# Reshaping a minibinder against a Haladaptatus universal stress protein

A surface that combines a strand, helices and loops poses a mixed chemical problem: a binder must satisfy backbone hydrogen bonds, cover greasy side chains and accommodate charges all at once. A 90-residue minibinder faced such a site on a universal stress protein from an unclassified Haladaptatus. All structures and binding effects here came from computer prediction, not bench experiments.

Target sequence, possibly a single domain: MRILVAIDSSECSFTALSYALDLYEMGGVELDVVHVTDFKTDATEALVAKAREMLADAGIDTEPEVVTNLGLDTPKASVRVGQRIVELATERGADQIVVGRHGETGMLEKIILGSTSETVVKGAEIPVTVIPA

Starting binder: QIPPDTDIARTEGRNLLPSVEDKYSDLGIVTVWPVKVGDKIATAEMVVDKDGLTISIALPDGRVAEVSAKKDDKETVNDVYAKAKELAAQ

The predicted pose of the binder on its target:
Amino acid sequence: MRILVAIDSSECSFTALSYALDLYEMGGVELDVVHVTDFKTDATEALVAKAREMLADAGIDTEPEVVTNLGLDTPKASVRVGQRIVELATERGADQIVVGRHGETGMLEKIILGSTSETVVKGAEIPVTVIPA
Amino acid sequence: QIPPDTDIARTEGRNLLPSVEDKYSDLGIVTVWPVKVGDKIATAEMVVDKDGLTISIALPDGRVAEVSAKKDDKETVNDVYAKAKELAAQ
């Protein structure tokens, strides 16, 4: 099973990474950790370093991948990020996407998601796991 | 383009309820995927939290088929999902 985890600087995305690492520890999981962004910033280095440390603590020597060059076809950055996450999942043959969530959990018509998470959920044809803070 | 039926227990990592659920039980883990119900594409949502497991299937007409299981090792994720699909198909 292949799981793609998309992280950003949010605490909920790092909780999502912890969840995916716990699945990895159970065995039979290949893990892809990505950060999708239009542009690298100073915050990019910090979040990659944090993710690398978490991966190393689990005995994983794979580095988090920073993916840029998202194109400008869609004017909203969070939608571009979400669309690229879905594309990567297809390209990598992922069986599941794991992302952080902003907002409350509940029934489907009442789920409040951040714009990136909403784009992923709506675009993906595979299960999407959304982790709150 | 009709998505294939999903083995959700396989994609969530086996044995989630007894071990991983305890660590994340206060957070409420949500998984969402498309499911074919008859000729329609519905949206399935699974919530795993301190109370147990709930799967809801939201049909395009606004009807929601919902099945829950308590924190109990007798029912698997796929058992709950099969019941939810059966209810949605009524």

The binder's first strand paired with the target strand running from Val128 to Ile131, while its first helix and the following loop lay against the target helix bearing Tyr19, Asp22 and Leu23. Each mutant was built from the best design so far and compared with it.

## V32Q and V47Y

Binder Val32 touched target Val121 and made a backbone hydrogen bond with target Val128; binder Val47 had no steady partner. Incorporating V32Q and V47Y was predicted to reduce affinity. No reliable complex emerged. A polar amide probably suited Val121 poorly, though Tyr47 may have contributed.

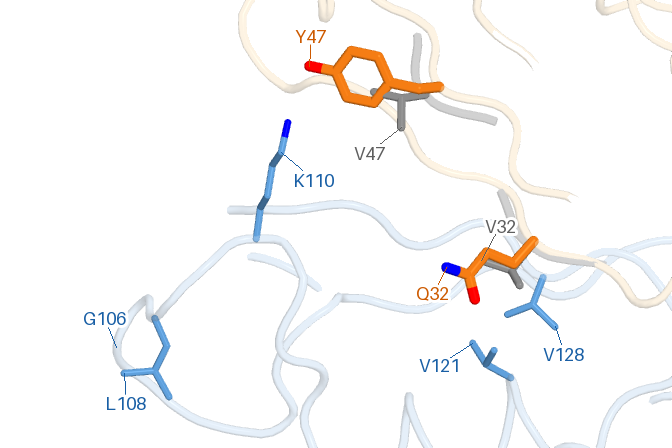
V32Q and V47Y near target Leu108, Val121 and Val128, with old side chains gray, new ones orange and target residues blue. Dashes in these pictures mark polar contacts in a single prediction; the text goes by what most predictions agree on, which may be fewer bonds.

## T31V and A58I

Binder Thr31 hydrogen-bonded to target Thr129, while binder Ala58 made no lasting contact. The mutant's predicted affinity seemed about the same. Val31 still touched Thr129, and Ile58 reached target Glu109. The lost hydrogen bond was either dispensable or offset by new contacts.

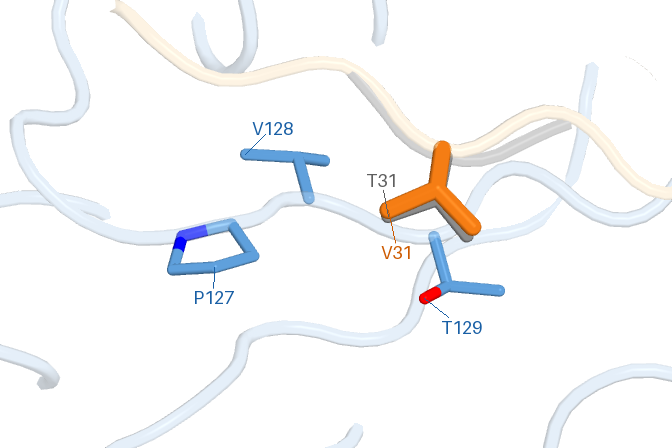
T31V beside target Pro127, Val128 and Thr129.

## I29T and V30W

Binder Ile29 rested against target Tyr19 and Ile131, and binder Val30 paired its backbone with target Val130. With both swaps, the binder was expected to bind about as tightly. Thr29 lost Tyr19, while Trp30 kept the pairing and covered target Leu113, Val121 and Val130. Gain and loss may have cancelled.

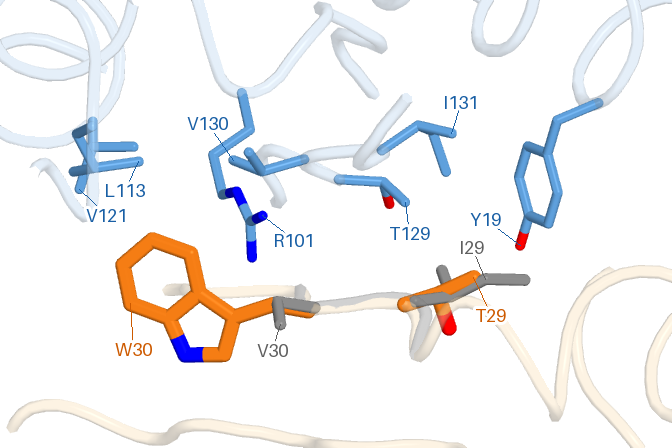
I29T and V30W among target Tyr19, Leu113, Val121, Val130 and Ile131.

## T11N and N15M

Binder Thr11 grazed target Met1 and Gln96, and binder Asn15 grazed target Met26. What these swaps produced in the model was essentially unaltered binding. Asn11 settled against Met1, but Met15 only brushed the target helix, probably burying little surface.

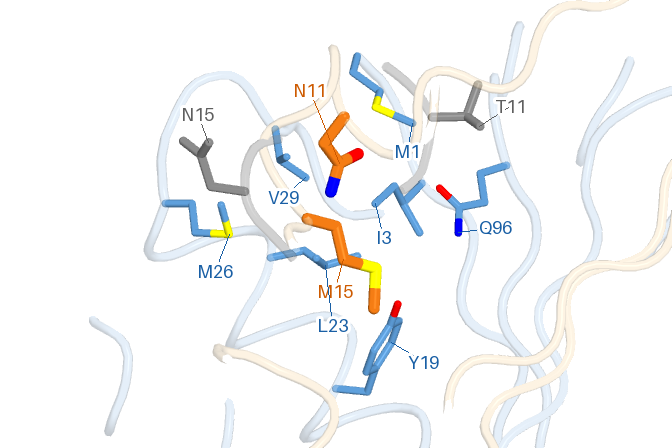
T11N and N15M near target Met1, Tyr19, Leu23, Met26 and Gln96.

## V32I and W33F

Binder Val32 sat against target Val121, and binder Trp33 against target Pro127. In the predictions, the pair appeared to boost binding, and both swaps were carried forward. The new residues kept those partners; binder Val20 gained target Leu23 and Met26, and binder Glu21 hydrogen-bonded to target Tyr19. A better hydrophobic fit along the strand may have reseated the helix, but neither swap was tested alone.

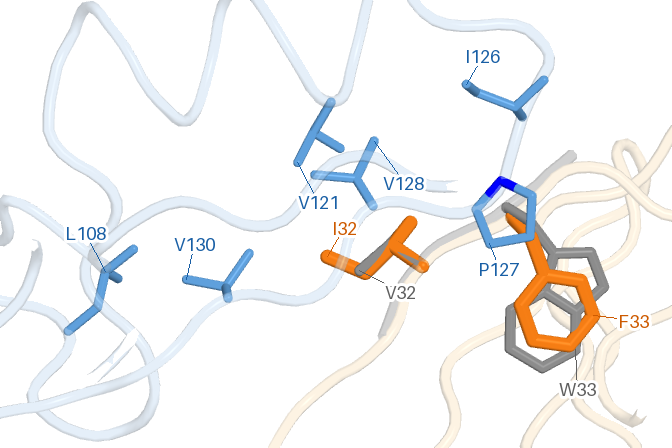
V32I and W33F beside target Val121, Pro127 and Val128.

## P18L and D26G

Neither binder Pro18 nor binder Asp26 touched the target steadily. On evaluation, this mutant was predicted to bind more weakly. The replacements found no partners either, and the binder lost its Val20 contact with target Leu23 and its Glu21 bond to target Tyr19. Glycine may have loosened the loop, though the contacts left the cause open.

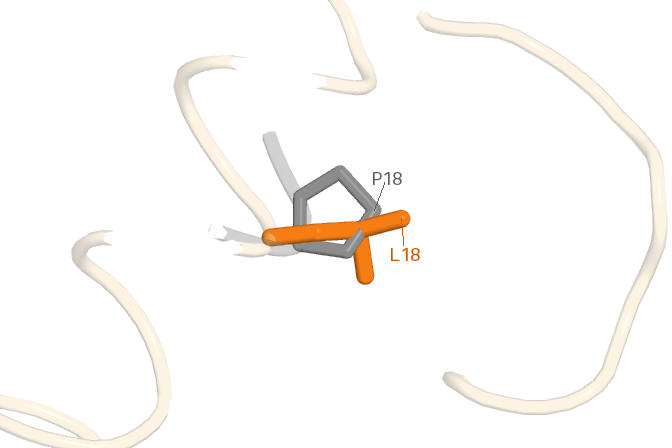
P18L, with no target residue near enough to draw.

## L27I

Binder Leu27 leaned on target Pro132. Incorporating L27I was expected to reduce affinity. Ile27 met target Ala133 instead, the pose shifted, and the same Val20 and Glu21 contacts disappeared. Branching nearer the backbone probably changed how this loop sat.

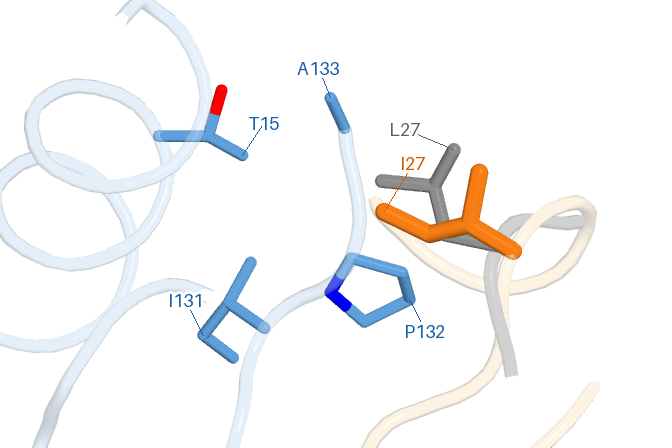
L27I beside target Ile131, Pro132 and Ala133.

## G28P and A58F

Binder Gly28 skimmed target Pro132, and binder Ala58 had no regular partner. The mutant's computed affinity seemed lower. Neither new residue added a firm contact, and the binder shifted, pulling its Val20 off target Leu23 and Met26. A stiffer loop or a bulky Phe58 could have been responsible.

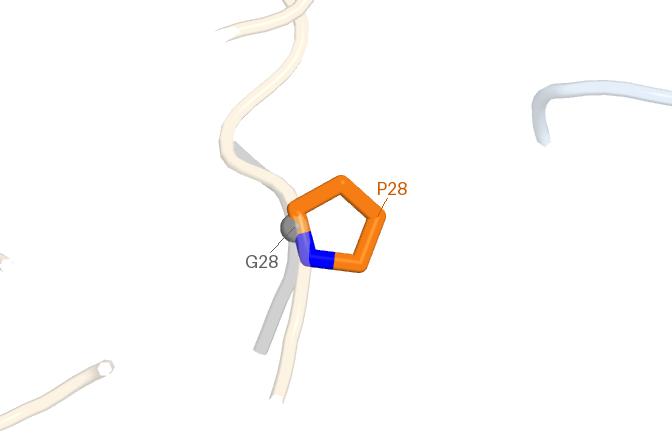
G28P, with no target residue within drawing range.

## S19N and G28R

Binder Ser19 lightly touched target Met26, as binder Gly28 did target Pro132. With these swaps, the binder was expected to bind roughly as tightly. Both replacements stayed peripheral. The Val20 contact with target Leu23 and the Glu21 bond to target Tyr19 vanished here too, so their loss alone probably did not explain the earlier declines.

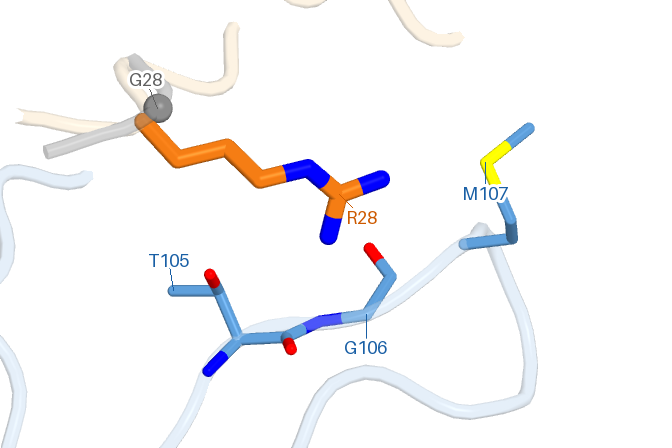
G28R near target Thr105, Gly106 and Met107.

## R10I and I32P

Binder Arg10 formed a salt bridge with target Asp95, and binder Ile32 joined the strand pairing at target Val128. What these swaps produced was far weaker predicted binding. The model found no dependable pose. Proline lacks a backbone NH and probably disrupted the pairing, although the salt bridge was removed too.

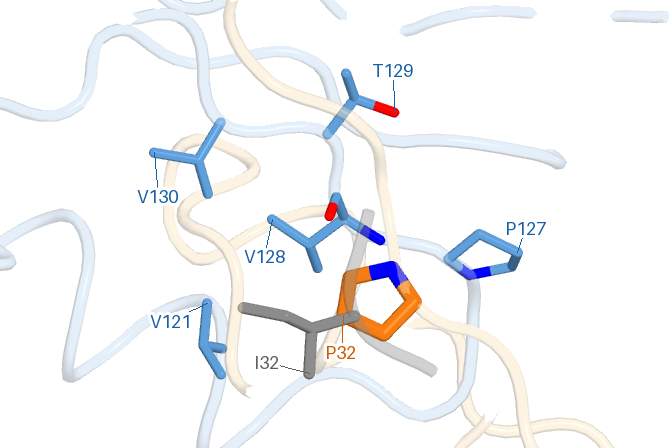
I32P laid onto the earlier design's pose, beside target Val121 and Val128.

## V20G and D51E

Binder Val20 nestled among target Tyr19, Asp22, Leu23 and Met26; binder Asp51 had no consistent contact. In the model, these swaps appeared to compromise binding. Neither replacement engaged the target. Glycine, which removes a hydrophobic side chain and destabilizes helices, was the likelier cause.

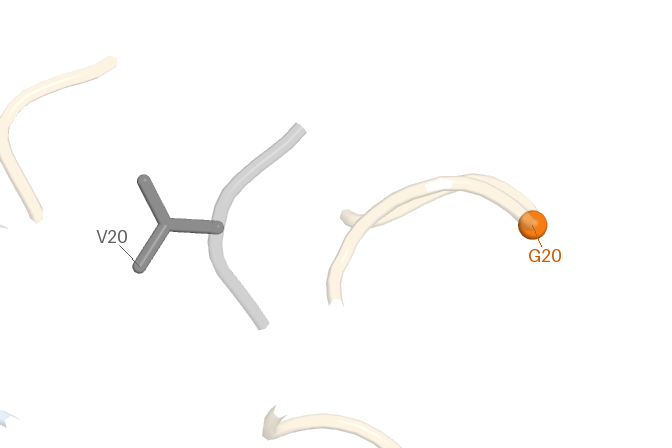
V20G, with the old binder laid onto the new pose and no target residue close enough to show.

## Y24M and E45R

Binder Tyr24 lay along the target helix, hydrogen-bonding to Asp22 and the backbone of Ser18 and Tyr19; binder Glu45 had no steady partner. Once evaluated, this mutant was predicted to bind far more weakly. No trustworthy pose remained. Methionine lacks both the ring and the hydroxyl, which probably mattered, though the charge reversal at 45 was not tested separately.

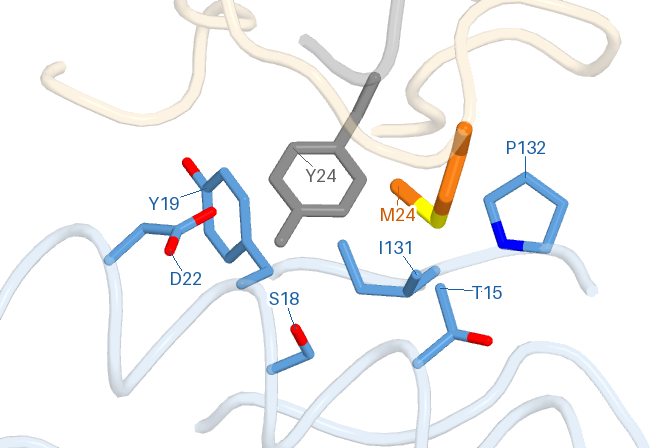
Y24M beside target Thr15, Ser18, Tyr19 and Asp22.

## E12L and G28P

Binder Glu12 made no lasting contact, and binder Gly28 just reached target Pro132. Incorporating E12L and G28P was predicted to boost affinity, and both were kept. Neither gripped the target, but the pose shifted: binder Pro3, Arg14 and Asn15 engaged target Ile126, Met1 and Tyr19, respectively, while binder Val20 left target Leu23 and Met26. The benefit was probably indirect. G28P had fared worse alongside A58F, so its partner swap apparently mattered.

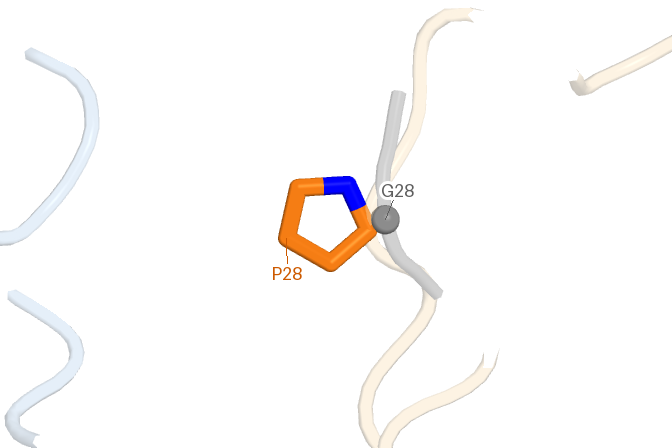
G28P, with no target residue close enough to appear.

## P18L

Binder Pro18 still had no steady partner. Compared with the best design so far, the mutant's predicted affinity seemed far higher, and the swap was retained. Leu18 tucked against target Tyr19, Asp22 and Leu23, while binder Arg14 and Ser19 gained hydrogen bonds to the target helix. Leucine probably covered this largely hydrophobic patch while restoring a helical backbone NH. It had found no partner earlier, suggesting that it needed the shifted pose or the absence of D26G.

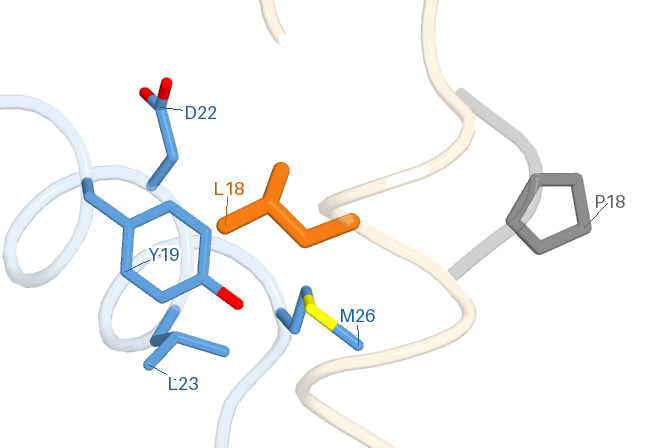
P18L near target Tyr19, Asp22, Leu23 and Met26, with the old binder laid onto the new pose.

## P3R

Binder Pro3 touched target Ile126. With P3R, the binder was expected to bind about as tightly. Arg3 kept that contact, adding a salt bridge with target Asp95 and a hydrogen bond to the backbone of target Ala94. Competition from water may have left these bonds worth little.

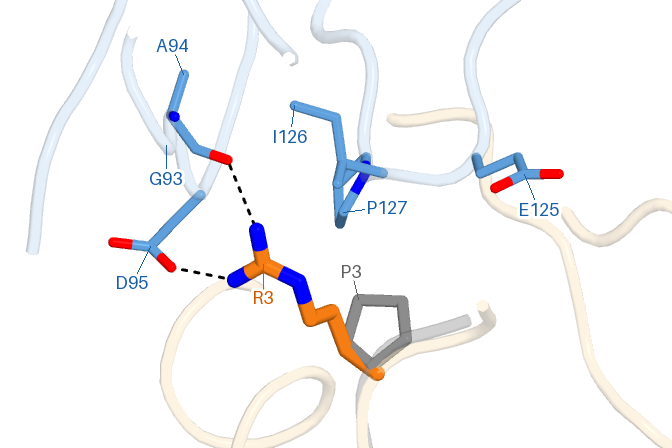
P3R beside target Ala94, Asp95 and Ile126.

## L18W and V64K

Binder Leu18 sat against target Tyr19, Asp22 and Leu23, while binder Val64 lacked a regular partner. What the swaps produced in the model was weaker binding. Trp18 reached target Met26 but lost Tyr19, and Lys64 found no partner. The indole may have been too bulky, or lysine may have unsettled the binder's sheet.

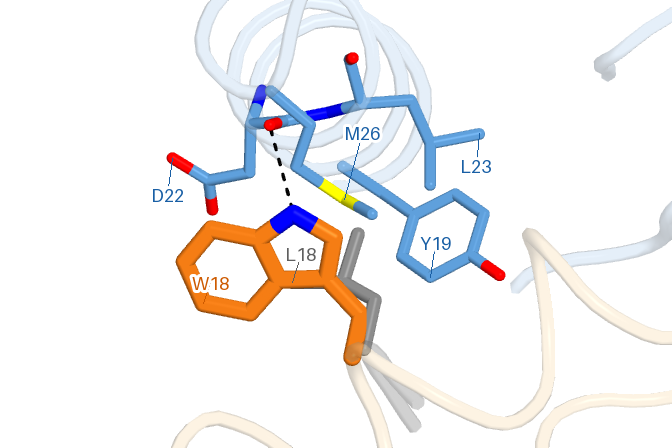
L18W among target Tyr19, Asp22, Leu23 and Met26.

## The resulting design

The best design overall carried E12L, P18L, G28P, V32I and W33F. Its interface was modelled with confidence, and it was predicted to bind far better than the starting binder.

Final binder: QIPPDTDIARTLGRNLLLSVEDKYSDLPIVTIFPVKVGDKIATAEMVVDKDGLTISIALPDGRVAEVSAKKDDKETVNDVYAKAKELAAQ

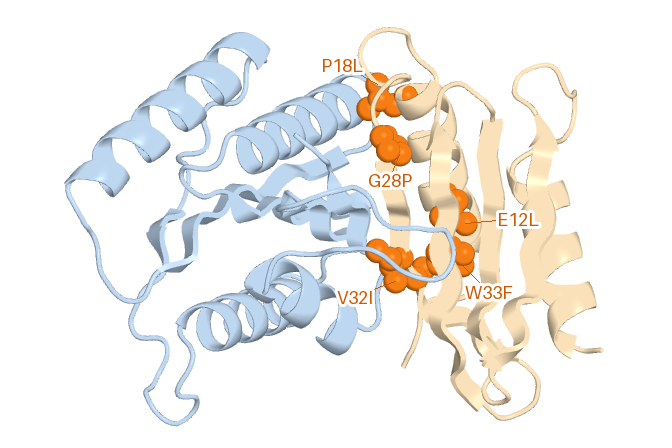
The whole final complex, with the target pale blue, the binder pale orange and side chains differing from the start as orange spheres.

## What this target wants

The predictions favored a binder strand paired through positions 30 and 32 with target Val130 and Val128, presenting a branched hydrophobic side chain at 32 to target Val121 and an aromatic ring at 33 to target Pro127. Along the target helix, they favored binder Tyr24 for its ring and hydrogen bonds and, in the final pose, binder Leu18 against target Tyr19 and Leu23. In the binder's loop, leucine at 27 suited target Pro132, while proline at 28 depended on context.

They argued against isoleucine at binder position 27 and, less directly because the swaps came in pairs, against glutamine or proline at 32, glycine at 20, methionine at 24 and tryptophan at 18. An extra salt bridge at the rim brought no clear predicted gain.